# Side-chain recognition between a nanobody and a DUF86 domain-containing protein

The site on this DUF86 domain-containing protein is largely helical and mixes nonpolar side chains with glutamates and lysines. Covering nonpolar surface is generally favorable, but stripping water from a charge is costly, and a binder here must reconcile the two.

Target sequence: MRRDIKLYVNDILDAILAIEKFVEGMNFEKFKRDDKTSSAVIRKFEIIGEATKHIPDEIRQKYPNIPWKEMAGFRDKLIHFYFGIKYELVWNTIKIELPELKNKIEKVLKELGGE

Starting nanobody (VHH): QVQLQESGGGLVQPGSSLRLSCAASGFTFSSYQMHWVRQAPGKGPEWVSIIDGKGSFTNYATSVKGRFSISRDNPSKTLYLQMNSLRPEDSAVYYCARPRVELQLLIWVKGDSLYRGQGTQVTVSS

Co-folded model of the target and the binder:
């Protein structure tokens, strides 16, 4: 059902917005030392991954500039973080890539919801 | 065709400085974040630094923060790494690197997700 897909895309967007709110007003040094915030951010990336798994191939192919495979596989990369947490990678993703991902997800949601 | 060519490596004493350059071609340089990664013999790749397409955001691995400075010159399509206060543990082949696509979530992935040049050797030895 396309309404179910719209809900999963909205879950992705909501997780992105939550990450932005969690780190608002922080710099990297503060983020790295704030275990509560960094754990919450990692959890939101896991939610993005889980929601992405419900996005069907037809939709993924319509938006080839969205990194669906990387998003869906985020949980596996979390195991890599526990062997050597790369706070730099998480922070760089939030600051560089997340704003562009947000814009692309907003476009998907708008096109699924309207004319 | 994406091409990245690193230069500026050499053999230096501890405490020395070096400036690495990377000439980029075959893509819209200013649209891509750029990275420096390094690899010592017998070790896995180590991420060193990142700069966004506009040059407004930079970040560094903890092991080099305060000593290394990344920069870019978009008109000349050149990436730089200024390395100061070099230590023996900085010895490695240094690669300039670009993501395979403009948006690549979780920038560091195992080995294969970045276009890299041939690298330039930096050796810090007394």
């Amino acid at each position: 059902m396309r309404r179910d897909i719209k809900l999963y895309v909205n879950d992705i967007l909501d997780a992105i917005l939550a990450i932005e709110k969690f780190v608002e007003g922080m710099n990297f040094e503060k983020f790295k030392r704030d275990d509560k915030t960094s754990s919450a951010v990692i959890r939101k990336f896991e939610i993005i991954g889980e929601a992405t798994k419900h996005i069907p191939d037809e939709i993924r192919q319509k938006y080839p500039n969205i990194p669906w495979k990387e998003m869906a596989g985020f949980r596996d990369k979390l195991i890599h973080f526990y062997f050597g947490i790369k706070y730099e990678l998480v922070w760089n993703t939030i600051k560089i890539e997340l704003p562009e991902l947000k814009n692309k997800i907003e476009k998907v949601l708008k096109e699924l919801g309207g004319e | 065709q994406v091409q990245l060519q690193e230069s500026g490596g050499g053999l230096v004493q501890p405490g020395s400085s070096l400036r690495l350059s990377c000439a980029a071609s075959g893509f819209t340089f200013s649209s891509y974040q750029m990275h420096w990664v390094r690899q010592a013999p017998g070790k896995g790749p180590e991420w060193v630094s990142i700069i966004d397409g506009k040059g407004s955001f930079t970040n560094y691995a903890t092991s080099v923060k305060g000593r290394f400075s990344i920069s870019r010159d978009n008109p000349s399509k050149t990436l730089y790494l200024q390395m100061n206060s070099l230590r023996p543990e900085d010895s490695a082949v240094y690669y300039c690197a670009r993501p395979r696509v403009e948006l690549q979530l979780l920038i560091w992935v195992k080995g294969d997700s970045l276009y890299r040049g041939q690298g330039t050797q930096v050796t810090v030895s007394s």

All structures and binding effects here are computed estimates that await experimental confirmation. Residues are numbered sequentially along each chain, without an antibody scheme. Each round mutates the parent sequence, the best design up to that point, and is compared with it.

Round 1. L103F/I107E/K110L alters the binder's CDR3 loop. Leu103 lies against target Pro67, Glu97, Glu100, Leu101 and Lys104, Ile107 touches target Leu89, and Lys110 has no steady partner. Our calculations indicate that the mutations favor complex formation, and all three enter the parent sequence. Phe103 keeps the same neighbors, Glu107 forms a salt bridge with target Lys77, and Leu110 makes no lasting contact. Binder Leu105 and Leu106 also gain contacts. The larger ring or the ion pair may contribute, but their effects cannot be separated.

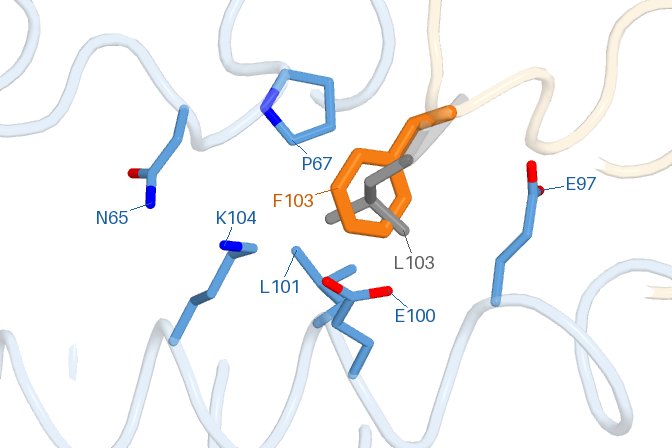
L103F, with the old side chain gray, the new one orange and target residues, including Pro67, Glu100 and Leu101, blue. Throughout, dashed lines are the polar contacts of just the one model drawn; the text goes by what most predictions agree on, which may be fewer bonds.

Round 2. F103L/Q104N/W108D returns leucine to position 103, shortens Gln104, whose backbone hydrogen-bonds to target Glu97, and removes the indole resting on target Glu88 and Leu89. This binder is predicted to grip the target about as well as the parent sequence, which is retained. Leu103 loses target Leu101, Asn104 only grazes the surface, and Asp108 pairs with target Lys86. Gains and losses may cancel, or each may be small.

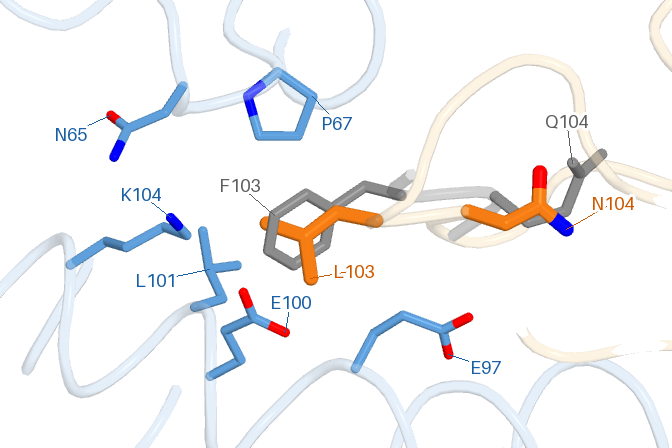
F103L/Q104N near target Pro67, Glu97, Glu100 and Lys104.

Round 3. N59D/L105G changes both CDR2 and CDR3. Asn59 hydrogen-bonds to target Asn92, while Leu105 nestles among target Pro67, Glu70, Phe74, Thr93 and Glu97. With this pair in place, the binder is expected to bind far worse, and it is set aside. No reliable bound arrangement emerges. Glycine removes a nonpolar side chain and loosens the backbone, while aspartate replaces a hydrogen-bond donor with a charge, so either could be responsible.

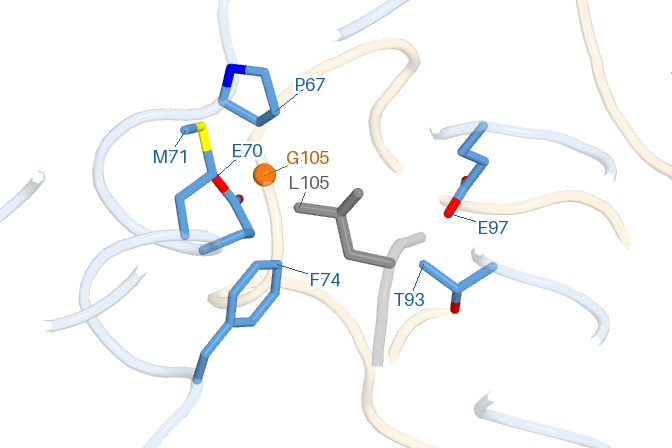
L105G, overlaid on the parent's bound position, with target Pro67, Met71 and Phe74.

Round 4. F103I/E107L/W108G replaces the ring beside target Pro67 and Leu101, the carboxylate paired with target Lys77, and the indole on target Glu88 and Leu89. The calculations indicate that this set strongly disfavors complex formation, and the parent sequence stands. The complex is too uncertain for contacts to be assigned. Giving up aromatic surface and a salt bridge together is a possible cause.

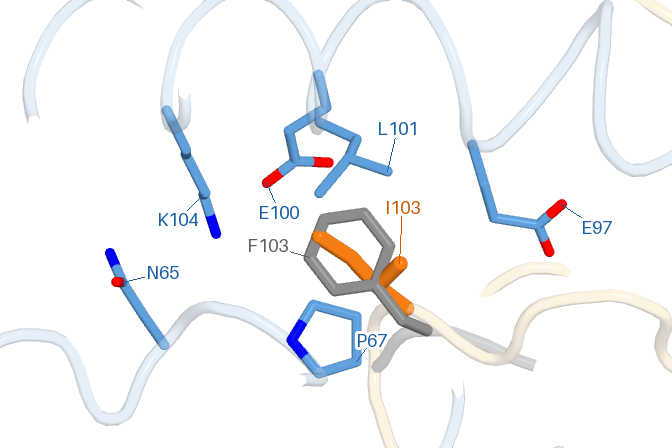
F103I beside target Pro67, Glu97 and Leu101.

Round 5. In D52I/V101Y/L106F, the outgoing Asp52 touches target Ile96, Val101 brushes target Glu70, and Leu106 sits among target Phe45, Phe74, Leu78, Val90 and Thr93. The modelled grip is far weaker, and the mutations are dropped. The variant cannot be placed on the target with confidence. A rigid ring may fit poorly where Leu106 sits, although the other substitutions could equally be at fault.

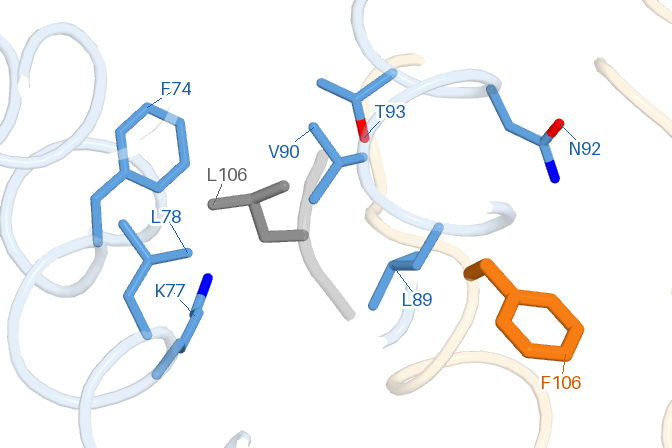
L106F, overlaid on the parent's bound position, among target Phe74, Leu78, Val90 and Thr93.

Round 6. V101R changes only the CDR3 valine that makes glancing contact with target Glu70. With arginine in place, the binder is predicted to bind better, and the mutation joins the parent sequence. Arg101 lies against that glutamate and forms a salt bridge with it. The long, cationic side chain probably supplies both the reach and the complementary charge that valine lacks.

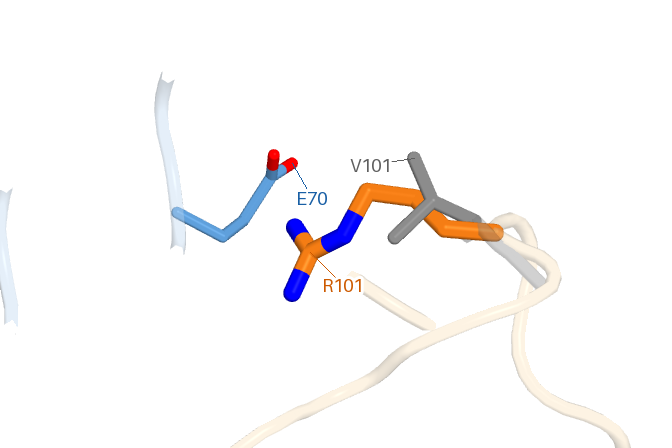
V101R next to target Glu70.

Round 7. R101H/F103N/E107V replaces the residues paired with target Glu70 and Lys77, along with the ring that spans target Pro67 and Leu101. By our calculations, the combination strongly disfavors the complex, and it is not kept. His101 scarcely reaches target Glu70, Asn103 skims target Asn65 and Pro67, and Val107 only brushes target Leu89 and Thr93. Backbone hydrogen bonds to target Glu97 also disappear. The loss probably reflects shorter side chains surrendering ion pairs and nonpolar contact at once.

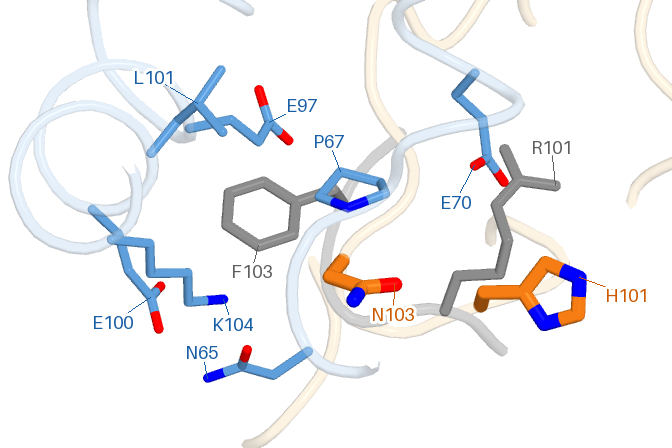
F103N/R101H near target Asn65, Pro67, Glu70 and Leu101.

Round 8. E102G removes a binder carboxylate that sits close to the like charge of target Glu100. This binder is predicted to hold the target less well, so Glu102 stays. Gly102 has no persistent contact, and neighboring Phe103 loses touch with target Lys104. Relief of repulsion would ordinarily help, but the flexibility of glycine may cost more by leaving the adjacent ring less well positioned.

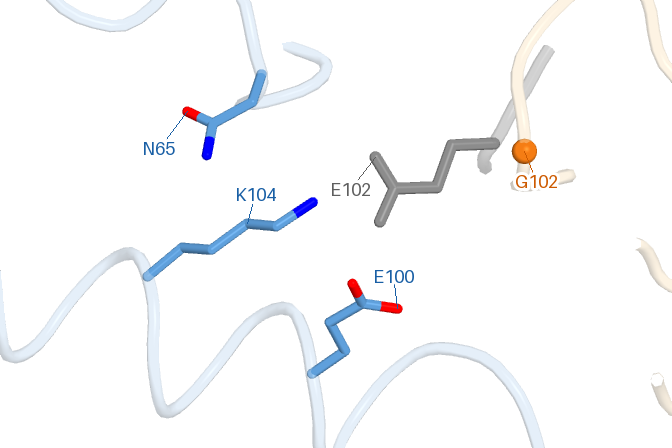
E102G with target Asn65, Glu100 and Lys104.

Round 9. F103W/L105K enlarges the ring beside target Pro67 and Leu101 and puts a charge in place of the leucine that contacts target Met71, Phe74 and their neighbors. Binding is expected to be far worse, and the parent sequence is unchanged. The nanobody shifts on the target. Trp103 takes over target Glu70, Met71 and Thr93, formerly partners of Leu105, while Lys105 hardly engages and binder Leu106 loses target Phe45 and Leu78. The cost of burying lysine, the bulk of tryptophan, or both may displace the loop.

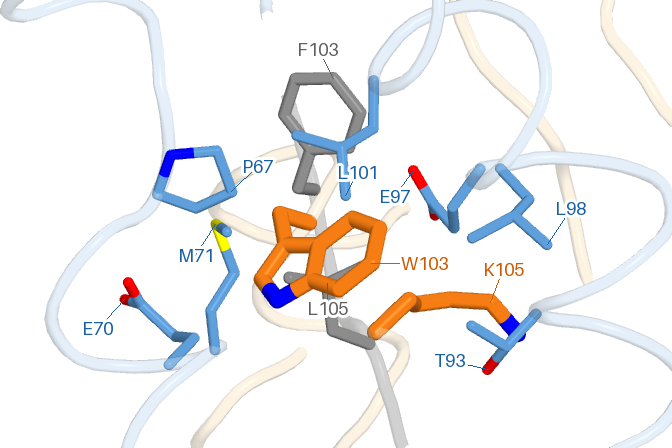
F103W/L105K among target Pro67, Glu70, Met71 and Thr93.

Round 10. E107I/W108D exchanges the glutamate paired with target Lys77 and the tryptophan lying on target Glu88 and Leu89. Our calculations indicate that the pair favors complex formation, and both mutations are carried forward. The new side chains explain little, since Ile107 only grazes target Leu89 and Glu97, and Asp108 only grazes target Phe81. Elsewhere, binder Leu105 gains target Leu101, the Leu106 backbone hydrogen-bonds to target Lys77, and framework Thr62 bonds to target Lys32. Binder Glu102 no longer crowds target Glu100, although backbone bonds to target Glu97 are lost. The benefit may therefore come from the loop settling differently.

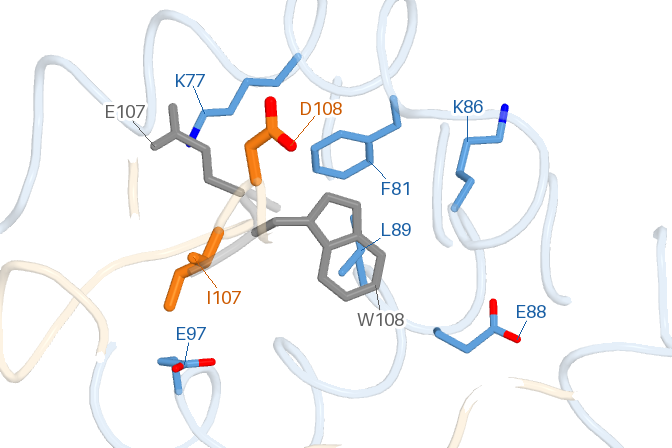
E107I/W108D near target Lys77, Phe81, Glu88 and Leu89.

Round 11. L106T alters a leucine whose side chain meets target Phe74, Leu78, Val90 and Thr93, and whose backbone bonds to target Lys77 and Thr93. The predicted grip is far weaker, and leucine is retained. Thr106 leaves these partners, touching target Asn92 and hydrogen-bonding to target Glu97 instead. Binder Asp52 and Phe57 also lose contacts. This single mutation suggests that new polar bonds are a poor substitute for filling the nonpolar patch.

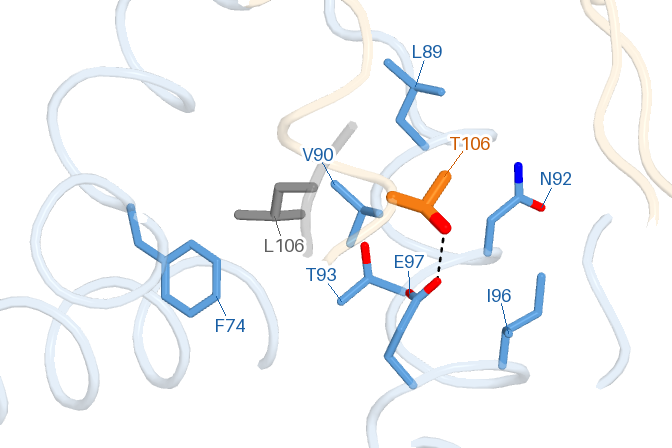
L106T with target Phe74, Val90, Asn92 and Glu97.

Round 12. I107W places a large aromatic residue where isoleucine lightly touches target Leu89 and Glu97. With tryptophan present, the binder is expected to bind far worse, and Ile107 remains. Trp107 makes broad contact with target Phe45, Phe74, Lys77, Phe81 and Val90, but binder Leu106 loses target Leu78 and its backbone bond to target Lys77. The indole appears to compete for its neighbor's patch, gaining contacts at the expense of the loop's overall fit.

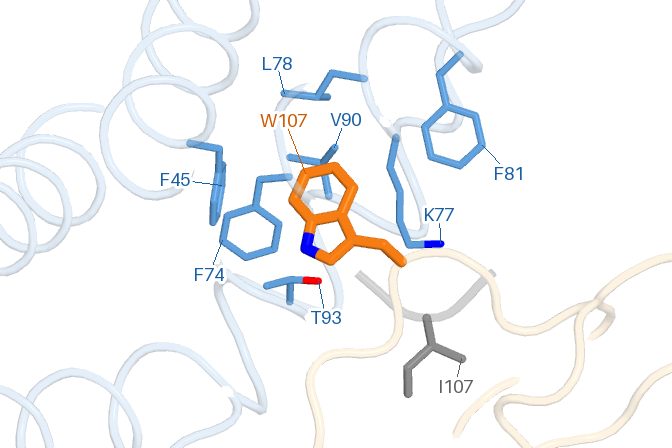
I107W among target Phe45, Phe74, Lys77, Phe81 and Val90.

Round 13. I50H changes a CDR2 isoleucine that rests against target Asn92 and Ile96. The calculations indicate that histidine strongly disfavors association, and the parent sequence is kept. No dependable binding geometry is found, so the reason is conjectural. A flat, polar imidazole may be unable to reproduce the aliphatic contact with target Ile96.

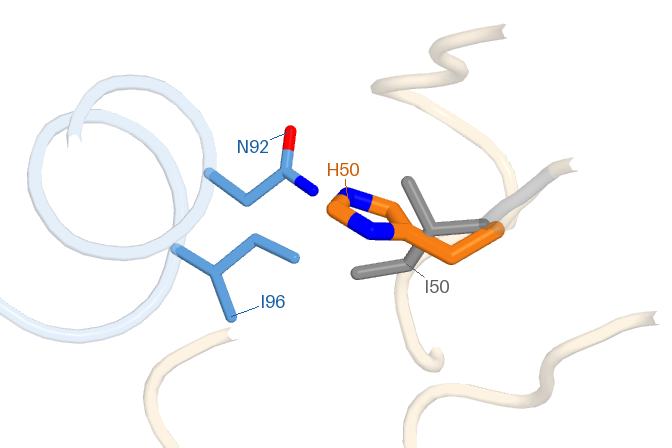
I50H, overlaid on the parent's bound position, beside target Asn92 and Ile96.

Round 14. F57L/L106I removes the CDR2 ring that covers target Trp91, Asn92, Lys95 and Ile96, and swaps the leucine on target Phe74, Leu78 and Val90 for its isomer. This binder is modelled to grip far less well and is not carried forward. Its placement on the target is unresolved. Both mutations preserve nonpolar character, which suggests that size or shape matters at one or both positions.

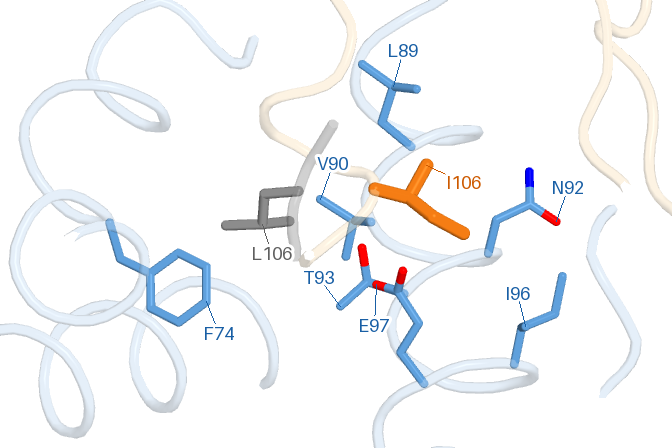
L106I near target Phe74, Val90 and Thr93.

Round 15. D52S/N59D/D108N redistributes negative charge on the binder. Asp52 contacts target Ile96, Asn59 hydrogen-bonds to target Asn92, and Asp108 just reaches target Phe81. With these mutations, predicted binding is far worse, and the parent sequence stands. There is no trustworthy model of the new contacts. N59D also occurs in round 3, which casts suspicion on it, but it is never tested alone.

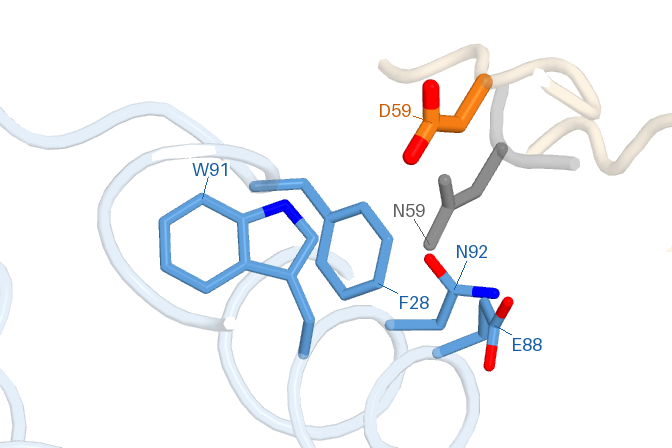
N59D with target Phe28, Glu88, Trp91 and Asn92.

The best design overall comes from round 10 and is predicted to bind far better than the start, with a confidently modelled interface. It carries V101R/L103F/W108D/K110L, position 107 having returned to isoleucine.

Final sequence: QVQLQESGGGLVQPGSSLRLSCAASGFTFSSYQMHWVRQAPGKGPEWVSIIDGKGSFTNYATSVKGRFSISRDNPSKTLYLQMNSLRPEDSAVYYCARPRREFQLLIDVLGDSLYRGQGTQVTVSS

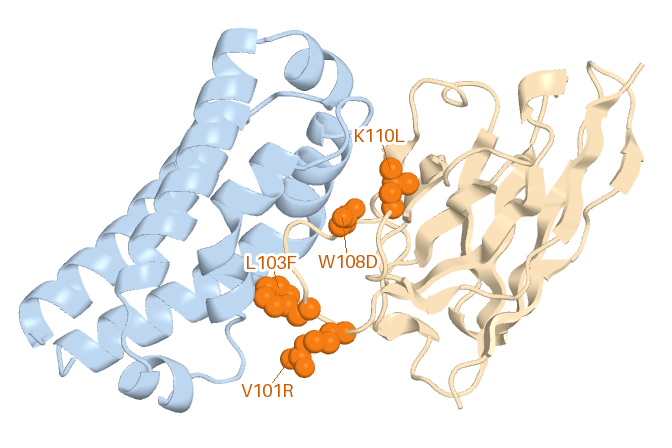
The whole final complex, with the target pale blue, the binder pale orange and the side chains that differ from the start as orange spheres.

For this target, the predictions favor a CDR3 that presents nonpolar side chains at positions 103, 105 and 106. Phe103 covers target Pro67 and Leu101, although leucine appears tolerable there. Leu105 lies on target Met71 and Phe74, and Leu106 meets target Phe74, Leu78 and Val90, with both leucines adding backbone hydrogen bonds. Around them, the predictions favor arginine at 101, glutamate over glycine at 102, and isoleucine over tryptophan at 107. The Arg101 salt bridge seen in round 6 is not among the final contacts, whereas binder Val109 and Leu110 now reach target Leu89 and Ile85, respectively.

Outside CDR3, the favored binder keeps aliphatic Ile50 and aromatic Phe57 against target Asn92 and Ile96, and Trp47 against target Ile85 and Glu88. Its Gln33, Asn59, Thr62 and Lys65 provide polar partners for target Glu97, Asn92, Lys32 and Glu29, in that order. The clearest things to avoid, each tested singly, are threonine at 106, histidine at 50, tryptophan at 107 and, less severely, glycine at 102. Glycine or lysine at 105, aspartate at 59, and isoleucine, asparagine or tryptophan at 103 are also suspect, though they appear only alongside other mutations.